# Shaping a minibinder against a phage metallopeptidase domain

The target, a phage metallopeptidase domain-containing protein from Bacillales: MNLKKSVLNRLVSDMLLRSGSGVAVKLESRFPGGRLIGGKYGMDAHAVTMYTEVIQQQCLQLFGSLESVYDYFTVVFAHELGHAMDDELSVMIERLDAAEDERARTEIALQIEEKAWSYARGWLTEVDPSFISVIIEQSLAAYHEELAPVTA

The starting design, an 82-residue minibinder: RLKLKLKLIKVINQTLAFLRGEYKGKKFYFFFNINTETLPPPIGYSGEMPEELDRKEVLEAAKQFLKENGIEEIKEEVRRQQ

Here is the predicted structure of the unmutated complex.
Amino acid sequence: MNLKKSVLNRLVSDMLLRSGSGVAVKLESRFPGGRLIGGKYGMDAHAVTMYTEVIQQQCLQLFGSLESVYDYFTVVFAHELGHAMDDELSVMIERLDAAEDERARTEIALQIEEKAWSYARGWLTEVDPSFISVIIEQSLAAYHEELAPVTA
Amino acid sequence: RLKLKLKLIKVINQTLAFLRGEYKGKKFYFFFNINTETLPPPIGYSGEMPEELDRKEVLEAAKQFLKENGIEEIKEEVRRQQ
Repeated sequence: MNLKKSVLNRLVSDMLLRSGSGVAVKLESRFPGGRLIGGKYGMDAHAVTMYTEVIQQQCLQLFGSLESVYDYFTVVFAHELGHAMDDELSVMIERLDAAEDERARTEIALQIEEKAWSYARGWLTEVDPSFISVIIEQSLAAYHEELAPVTA
Repeated sequence: RLKLKLKLIKVINQTLAFLRGEYKGKKFYFFFNINTETLPPPIGYSGEMPEELDRKEVLEAAKQFLKENGIEEIKEEVRRQQ
């Protein structure tokens, strides 16, 4: 299974224009070390890397087919681009590193992810909103569970 | 099997069971696709699955757990969330 690089490059270019971002973007096959990460924003390099084989695996395993794989790529890329456009990210990572307990760390991590999704939603105008919402719910589910009130 | 405790947290998109595992005091989260019977890779925060646990063992435990709790119960929960 191969994503068409010409399509991916077009999706990336359109999103960079839409967001006004100058972030560097790389397309690679797999994340080093075997972790199944679809995309990553690197602060030091100010770059987003998309891992196209992982994107295909994630899409297939989450949705049962690759029919929406280009939309899935676009949603994941927009999320990472949201991190790139977040001027407060470095401050929030410092807060995360300084947090004294796991609940505080989880709350800060959730805020970081929610802000990235807030930017991404603004750029995902051509993707079905319900498709976007499923991906966001899946990405935040563990944070929400950890922070939920204990039900006796 | 007995070493791994599982809890069904919710079902997403009528096909993804979101599960919490606990093994030797460590909690972790994962998804199980009910239709394909596979473990999708994690998206976002999921905690680290203990190194002692093989993905095949976790997959079989999830299958057995959901069988014991009934596919019908899972489908009914999804309906209620609608």

The site is mostly helical. One side includes the target's Q58, Q61 and L62, near a loop carrying R35, L36 and I37. Another runs from V134 to E146, mixing nonpolar and polar side chains with several glutamates. The binder meets this surface with three strands and their neighbouring loops.

All structures and effects here are predictions from a model, and none has been checked by experiment. Each variant is made from the best design so far, the incumbent, and compared with it. Mutations always refer to the binder.

## The first strand and the loops

Q: What does I12D do in the first strand?

A: It is expected to hurt. I12 rests against the target's E137, whereas the aspartate variant cannot be placed reliably on the target. A likely reason is that a nonpolar contact gives way to a negative charge beside a glutamate.

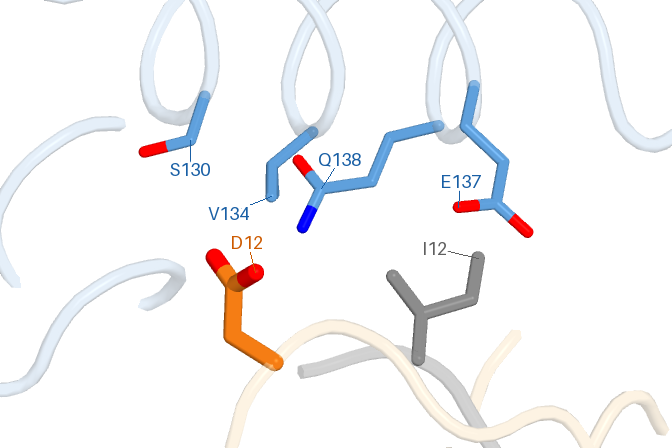
I12D laid onto the incumbent's pose, with the old side chain gray, the new one orange, and target residues including V134, E137 and Q138 blue. Dashes in these pictures mark polar contacts in a single prediction; the text follows the consensus of the predictions, so the two can differ.

Q: How about K7R, on the same strand?

A: Little change is expected, and K7 stays. Neither basic side chain holds a steady contact with the target. Elsewhere, the binder's I43 gains a backbone hydrogen bond to the target's Q138, while some packing against the target's Q61 and L62 disappears.

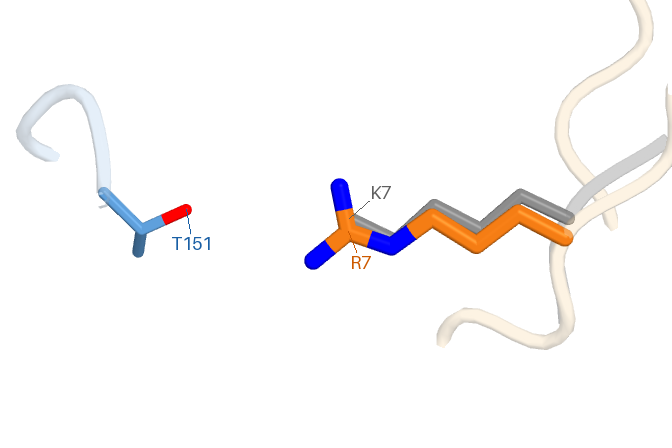
K7R, with the target's T151.

Q: Back at position 12, how does I12Y fare?

A: It is predicted to be about neutral, so I12 remains. Tyrosine keeps the contact with the target's E137 and also reaches Q138, amid gains and losses elsewhere. The position seems to tolerate bulk better than a short acidic side chain.

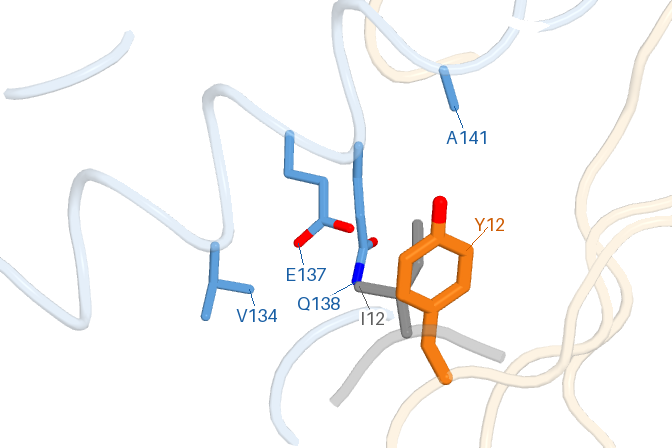
I12Y beside the target's V134, E137, Q138 and A141.

Q: What if L39Q makes the loop after the third strand more polar?

A: No real difference is expected, and the mutation is not kept. L39 only grazes the target's Q61, and glutamine finds no lasting partner. Some packing by the binder's Y29 and P41 is lost, apparently at little cost.

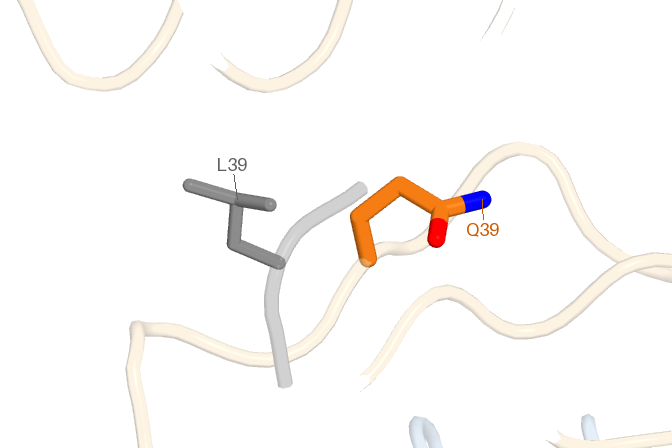
L39Q, with no target residue near enough to draw.

Q: And N13L, in the loop between the first two strands?

A: This mutation is expected to hurt. N13 lies against the target's V134, which might seem a good partner for leucine, yet the variant has no dependable bound arrangement. Asparagine adopts turn geometries that leucine disfavors, so loop shape may be the issue.

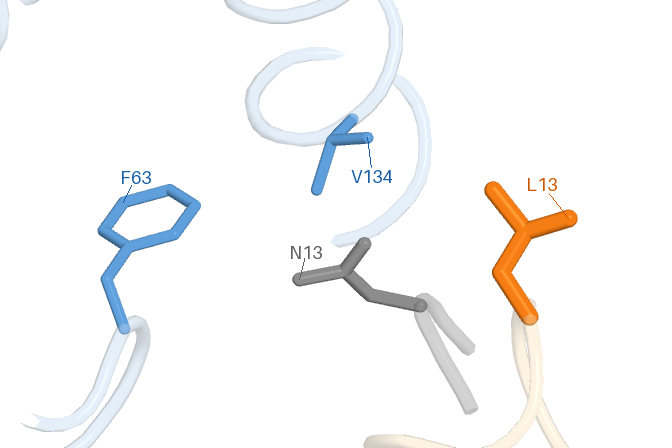
N13L laid onto the incumbent's pose, near the target's F63 and V134.

## The second and third strands

Q: What follows from L16I in the second strand?

A: It is expected neither to help nor to hurt, and L16 stays. Both isomers meet the target's L62, as suits their similar size and nonpolar character. The binder's F18 gains contact with the target's E145, while its I43 leaves the target's L62.

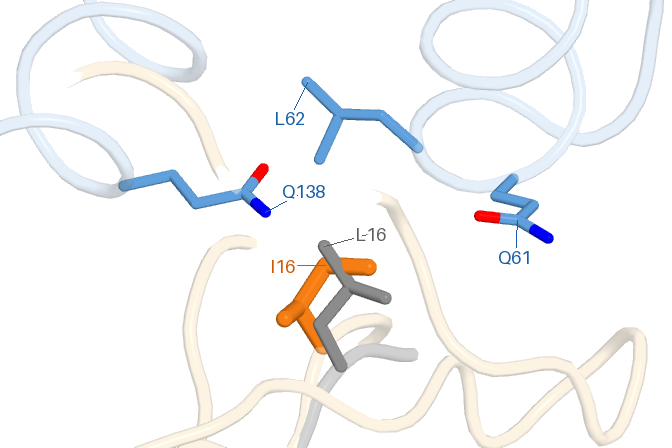
L16I with the target's Q61, L62 and Q138.

Q: Further along that strand, what does F18V do?

A: The prediction is that it hurts. F18 covers the target's A141 and A142, and with valine the binder has no trustworthy placement. Alanines leave a low, nonpolar patch on a helix, which a ring can reach and valine probably cannot.

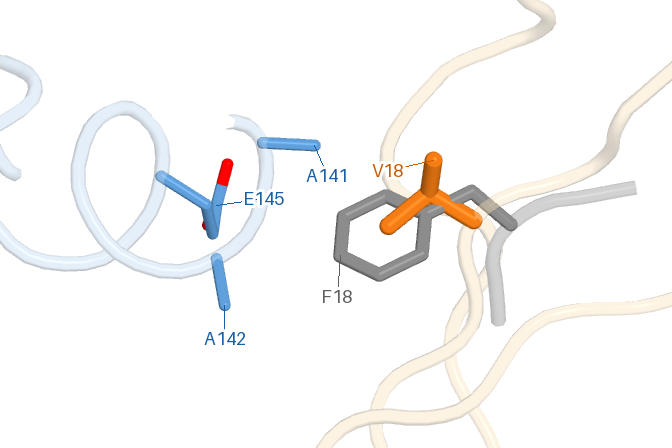
F18V opposite the target's A141, A142 and E145.

Q: What happens when L16Y is paired with the loop mutation P42W?

A: Together they are expected to hurt. In the incumbent, L16 meets the target's L62, and P42 brushes the target's L36 and Q58. The variant's position is uncertain. Either larger ring could crowd the interface, but their effects cannot be separated.

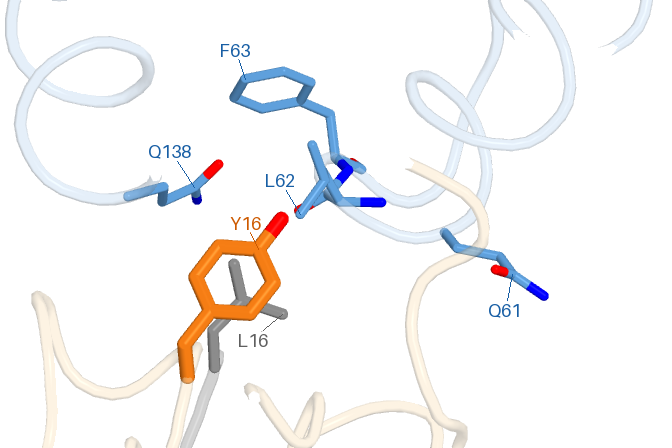
L16Y laid onto the incumbent's pose, among the target's Q61, L62, F63 and Q138.

Q: In the third strand, how does Y29I compare?

A: Isoleucine is expected to hurt. Y29 lies across the target's A142, E145 and E146 and hydrogen-bonds to E146. Isoleucine has neither the reach nor the hydroxyl, which may explain why no convincing complex emerges.

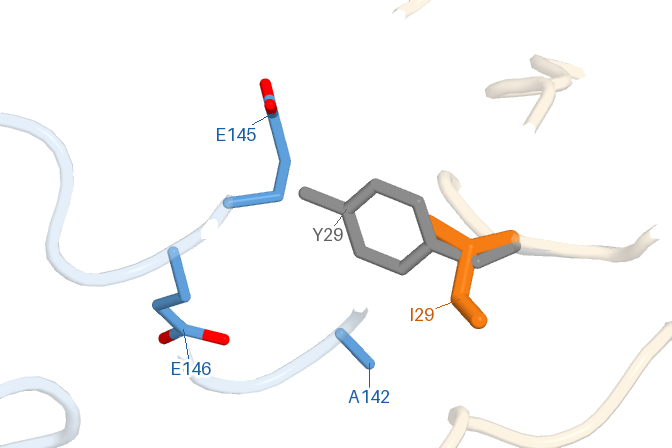
Y29I facing the target's A142, E145 and E146.

## The long loop after the third strand

Q: What comes of S46D in this loop, together with E77V in the second helix?

A: The pair is expected to help, and this variant replaces the starting design as the incumbent. Serine and aspartate both just skim the target's A142, and binder position 77 has no steady target contact before or after. The contacts do not explain the gain, and neither mutation can claim it alone.

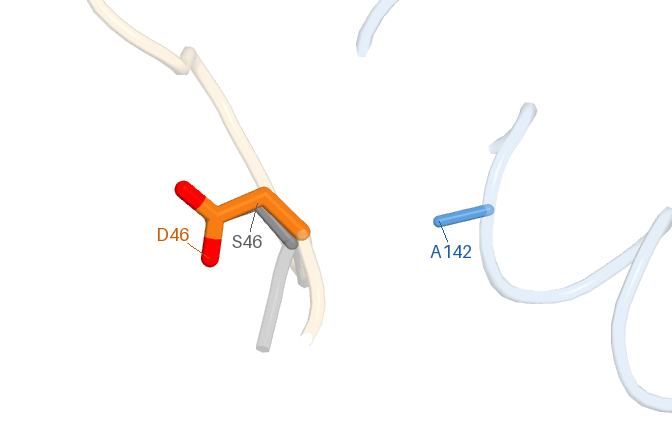
S46D near the target's A142.

Q: What is the effect of removing a single carbon with I43V?

A: It is expected to help greatly, and V43 joins the incumbent. I43 presses against the target's L62, Y72, Q138 and S139, while valine only lightly meets Q138 and S139. The binder's P41 also loses contact with the target's Q61. Thinner contacts do not account for the improvement, though a smaller side chain may let the loop settle with less strain.

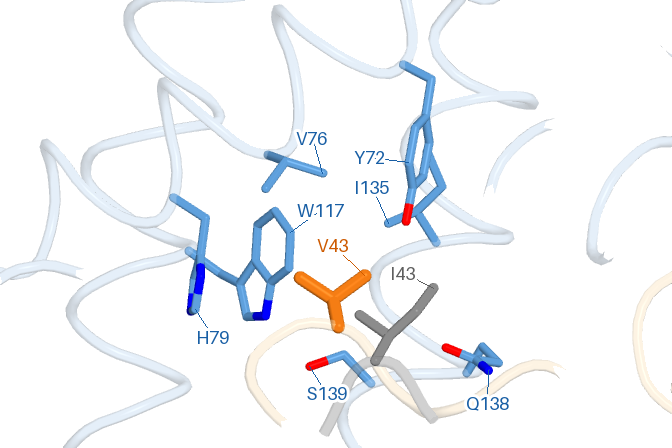
I43V amid the target's Y72, V76, H79, W117, I135, Q138 and S139.

Q: Next door, what does G44I bring?

A: It is expected to hurt badly. G44 has no steady partner on the target, yet with isoleucine the binder cannot be positioned with confidence. The loop may need glycine's backbone freedom, or there may be no room for a branched side chain.

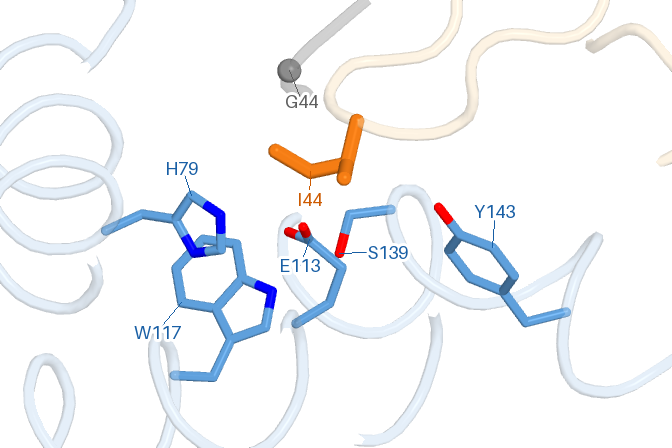
G44I with the target's H79, E113, W117, S139 and Y143.

Q: How do P42W and V43H fare together?

A: The combination is predicted to hurt a great deal. Unlike the incumbent's proline, W42 settles against the target's Q138 and S139, which V43 had been brushing. H43 only grazes the target's I37, and the binder's Y45 leans more firmly on the target's A142. The loop appears to sit differently, though neither mutation is isolated as the cause.

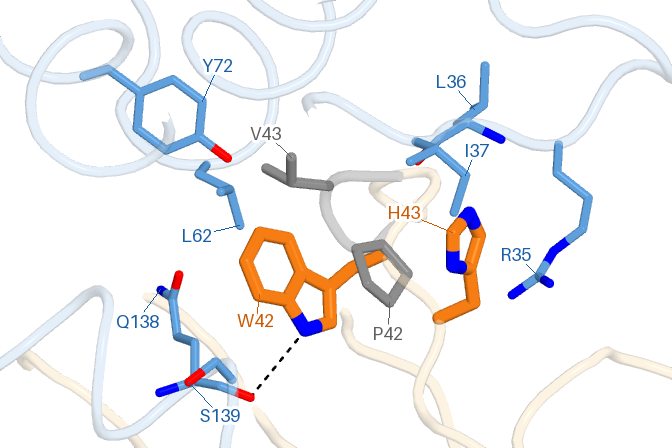
P42W and V43H, with the old binder laid onto the new pose, near target residues including I37, Q138 and S139.

## The strand face and the adjoining loop

Q: What about F31M in the third strand, combined with Y45I in the loop?

A: These are expected to hurt severely. F31 spans the target's Q138 and A141, whereas methionine keeps only Q138. I45 sits more closely on the target's A142 and Y143 than tyrosine does, and new contacts include a salt bridge from the binder's E48 to the target's R35. Losing either ring could outweigh those additions.

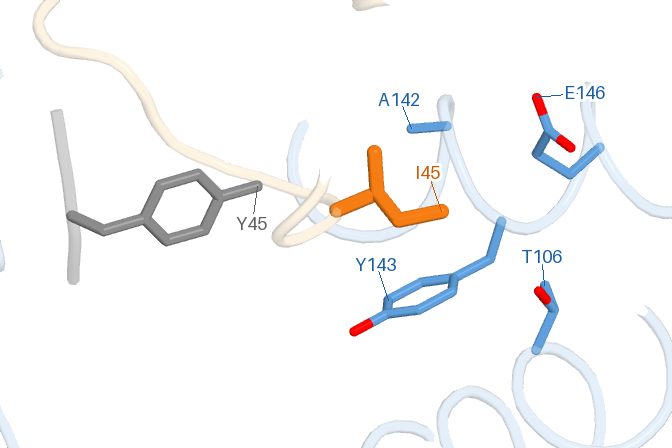
Y45I, with the old binder laid onto the new pose, beside the target's T106, A142, Y143 and E146.

Q: What does F31H do by itself?

A: Histidine is expected to hurt greatly. Phenylalanine's packing on the target's Q138 and A141 gives way to an unresolved binding arrangement. Histidine is also a flat ring, so phenylalanine's greater size and nonpolar surface probably matter.

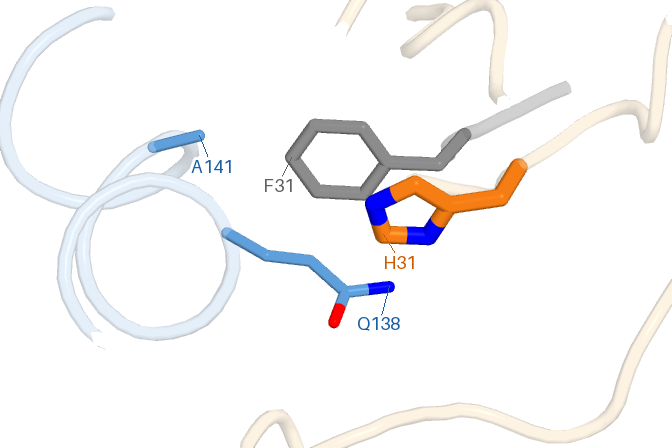
F31H against the target's Q138 and A141.

Q: And adding a hydroxyl in the second strand, with F18Y?

A: That is predicted to hurt sharply. F18 lies over the target's A141 and A142, but the tyrosine variant finds no reliable fit. The hydroxyl may crowd the interface or be buried without a partner. Taken with F18V, this suggests a close match to phenylalanine itself.

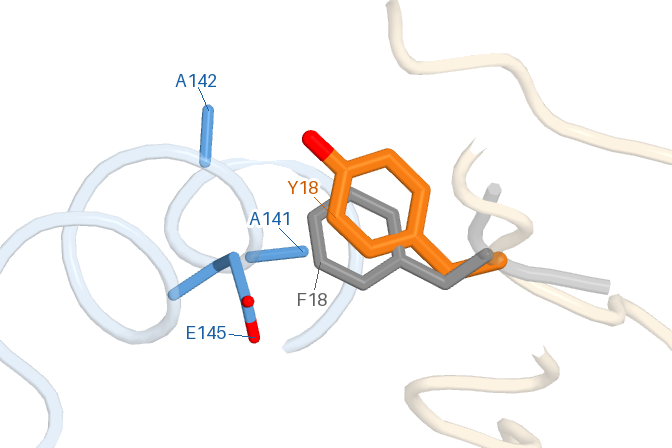
F18Y beside the target's A141, A142 and E145.

Q: What happens when Y45R puts a positive charge in the loop?

A: It is expected to help, and R45 is carried forward. Y45 makes only glancing contact with the target's A142 and Y143, whereas arginine lies against Y143 and forms a salt bridge with E146. The binder's V43 also gains a backbone hydrogen bond to the target's S139. These gains plausibly outweigh a new close approach of like charges, the binder's E48 and the target's E146.

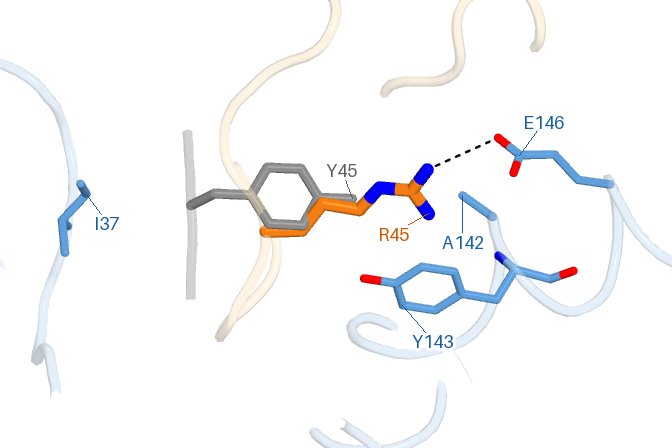
Y45R with the target's I37, A142, Y143 and E146.

Q: How do I9V in the first strand and F31T in the third compare with the incumbent?

A: They are expected to hurt substantially. V9 preserves isoleucine's contact with the target's E145, but T31 loses the ring's hold on the target's Q138 and A141. The binder shifts: its K7 gains a salt bridge to the target's E145, while its T36 and T38 leave the target's Q61. Given F31H, suspicion falls on F31T, although this variant does not isolate it.

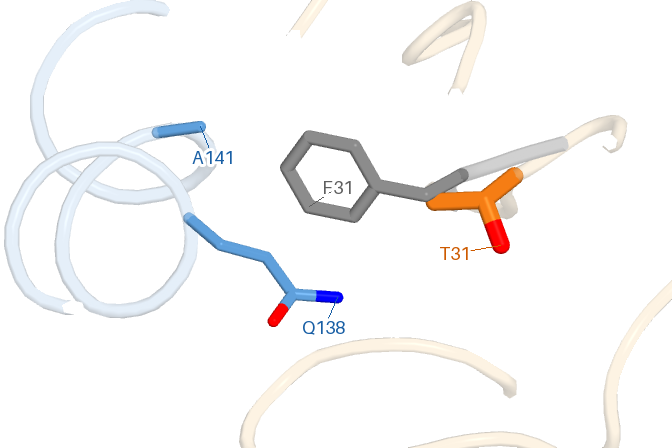
F31T near the target's Q138 and A141.

## The whole interface

The best design carries I43V, Y45R, S46D and E77V. It is predicted to be far better than the start, with a confidently modelled interface.

Its sequence: RLKLKLKLIKVINQTLAFLRGEYKGKKFYFFFNINTETLPPPVGRDGEMPEELDRKEVLEAAKQFLKENGIEEIKEVVRRQQ

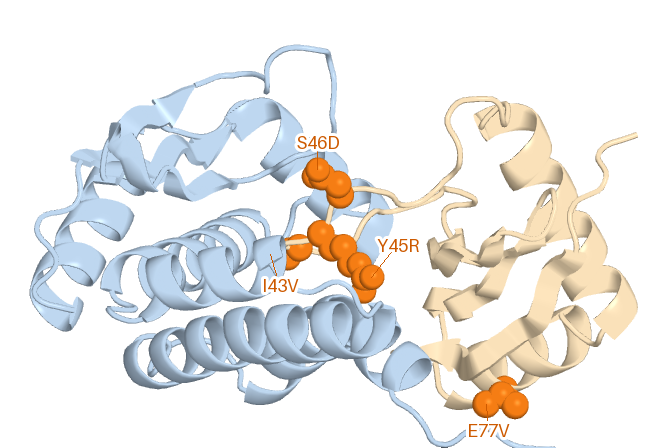
The final complex, with the target pale blue, the binder pale orange, and side chains that differ from the start as orange spheres.

On the binder's strands, the predictions favor an aromatic face against the target's helix from Q138 to E146: phenylalanines at 18 and 31 over the alanine patch, and tyrosine at 29 beside the glutamates. Around it, position 12 accepts isoleucine or tyrosine and position 16 leucine or isoleucine, while the binder's K10 pairs with the target's E137.

In the long loop, they favor a small nonpolar valine at 43, glycine at 44 and arginine at 45, facing the target's E146. In the final model V43 nestles among the target's Y72, H79, W117 and I135. D46 pairs there with the target's R35, although its benefit is never separated from that of E77V.

The predictions argue against aspartate at 12, leucine at 13, bulk at 44 or at 42 and 43 together, shrinking the rings at 18, 29 and 31, and making either of those phenylalanines more polar. Throughout, they favor side chains of fitting size and charge over simply adding contacts.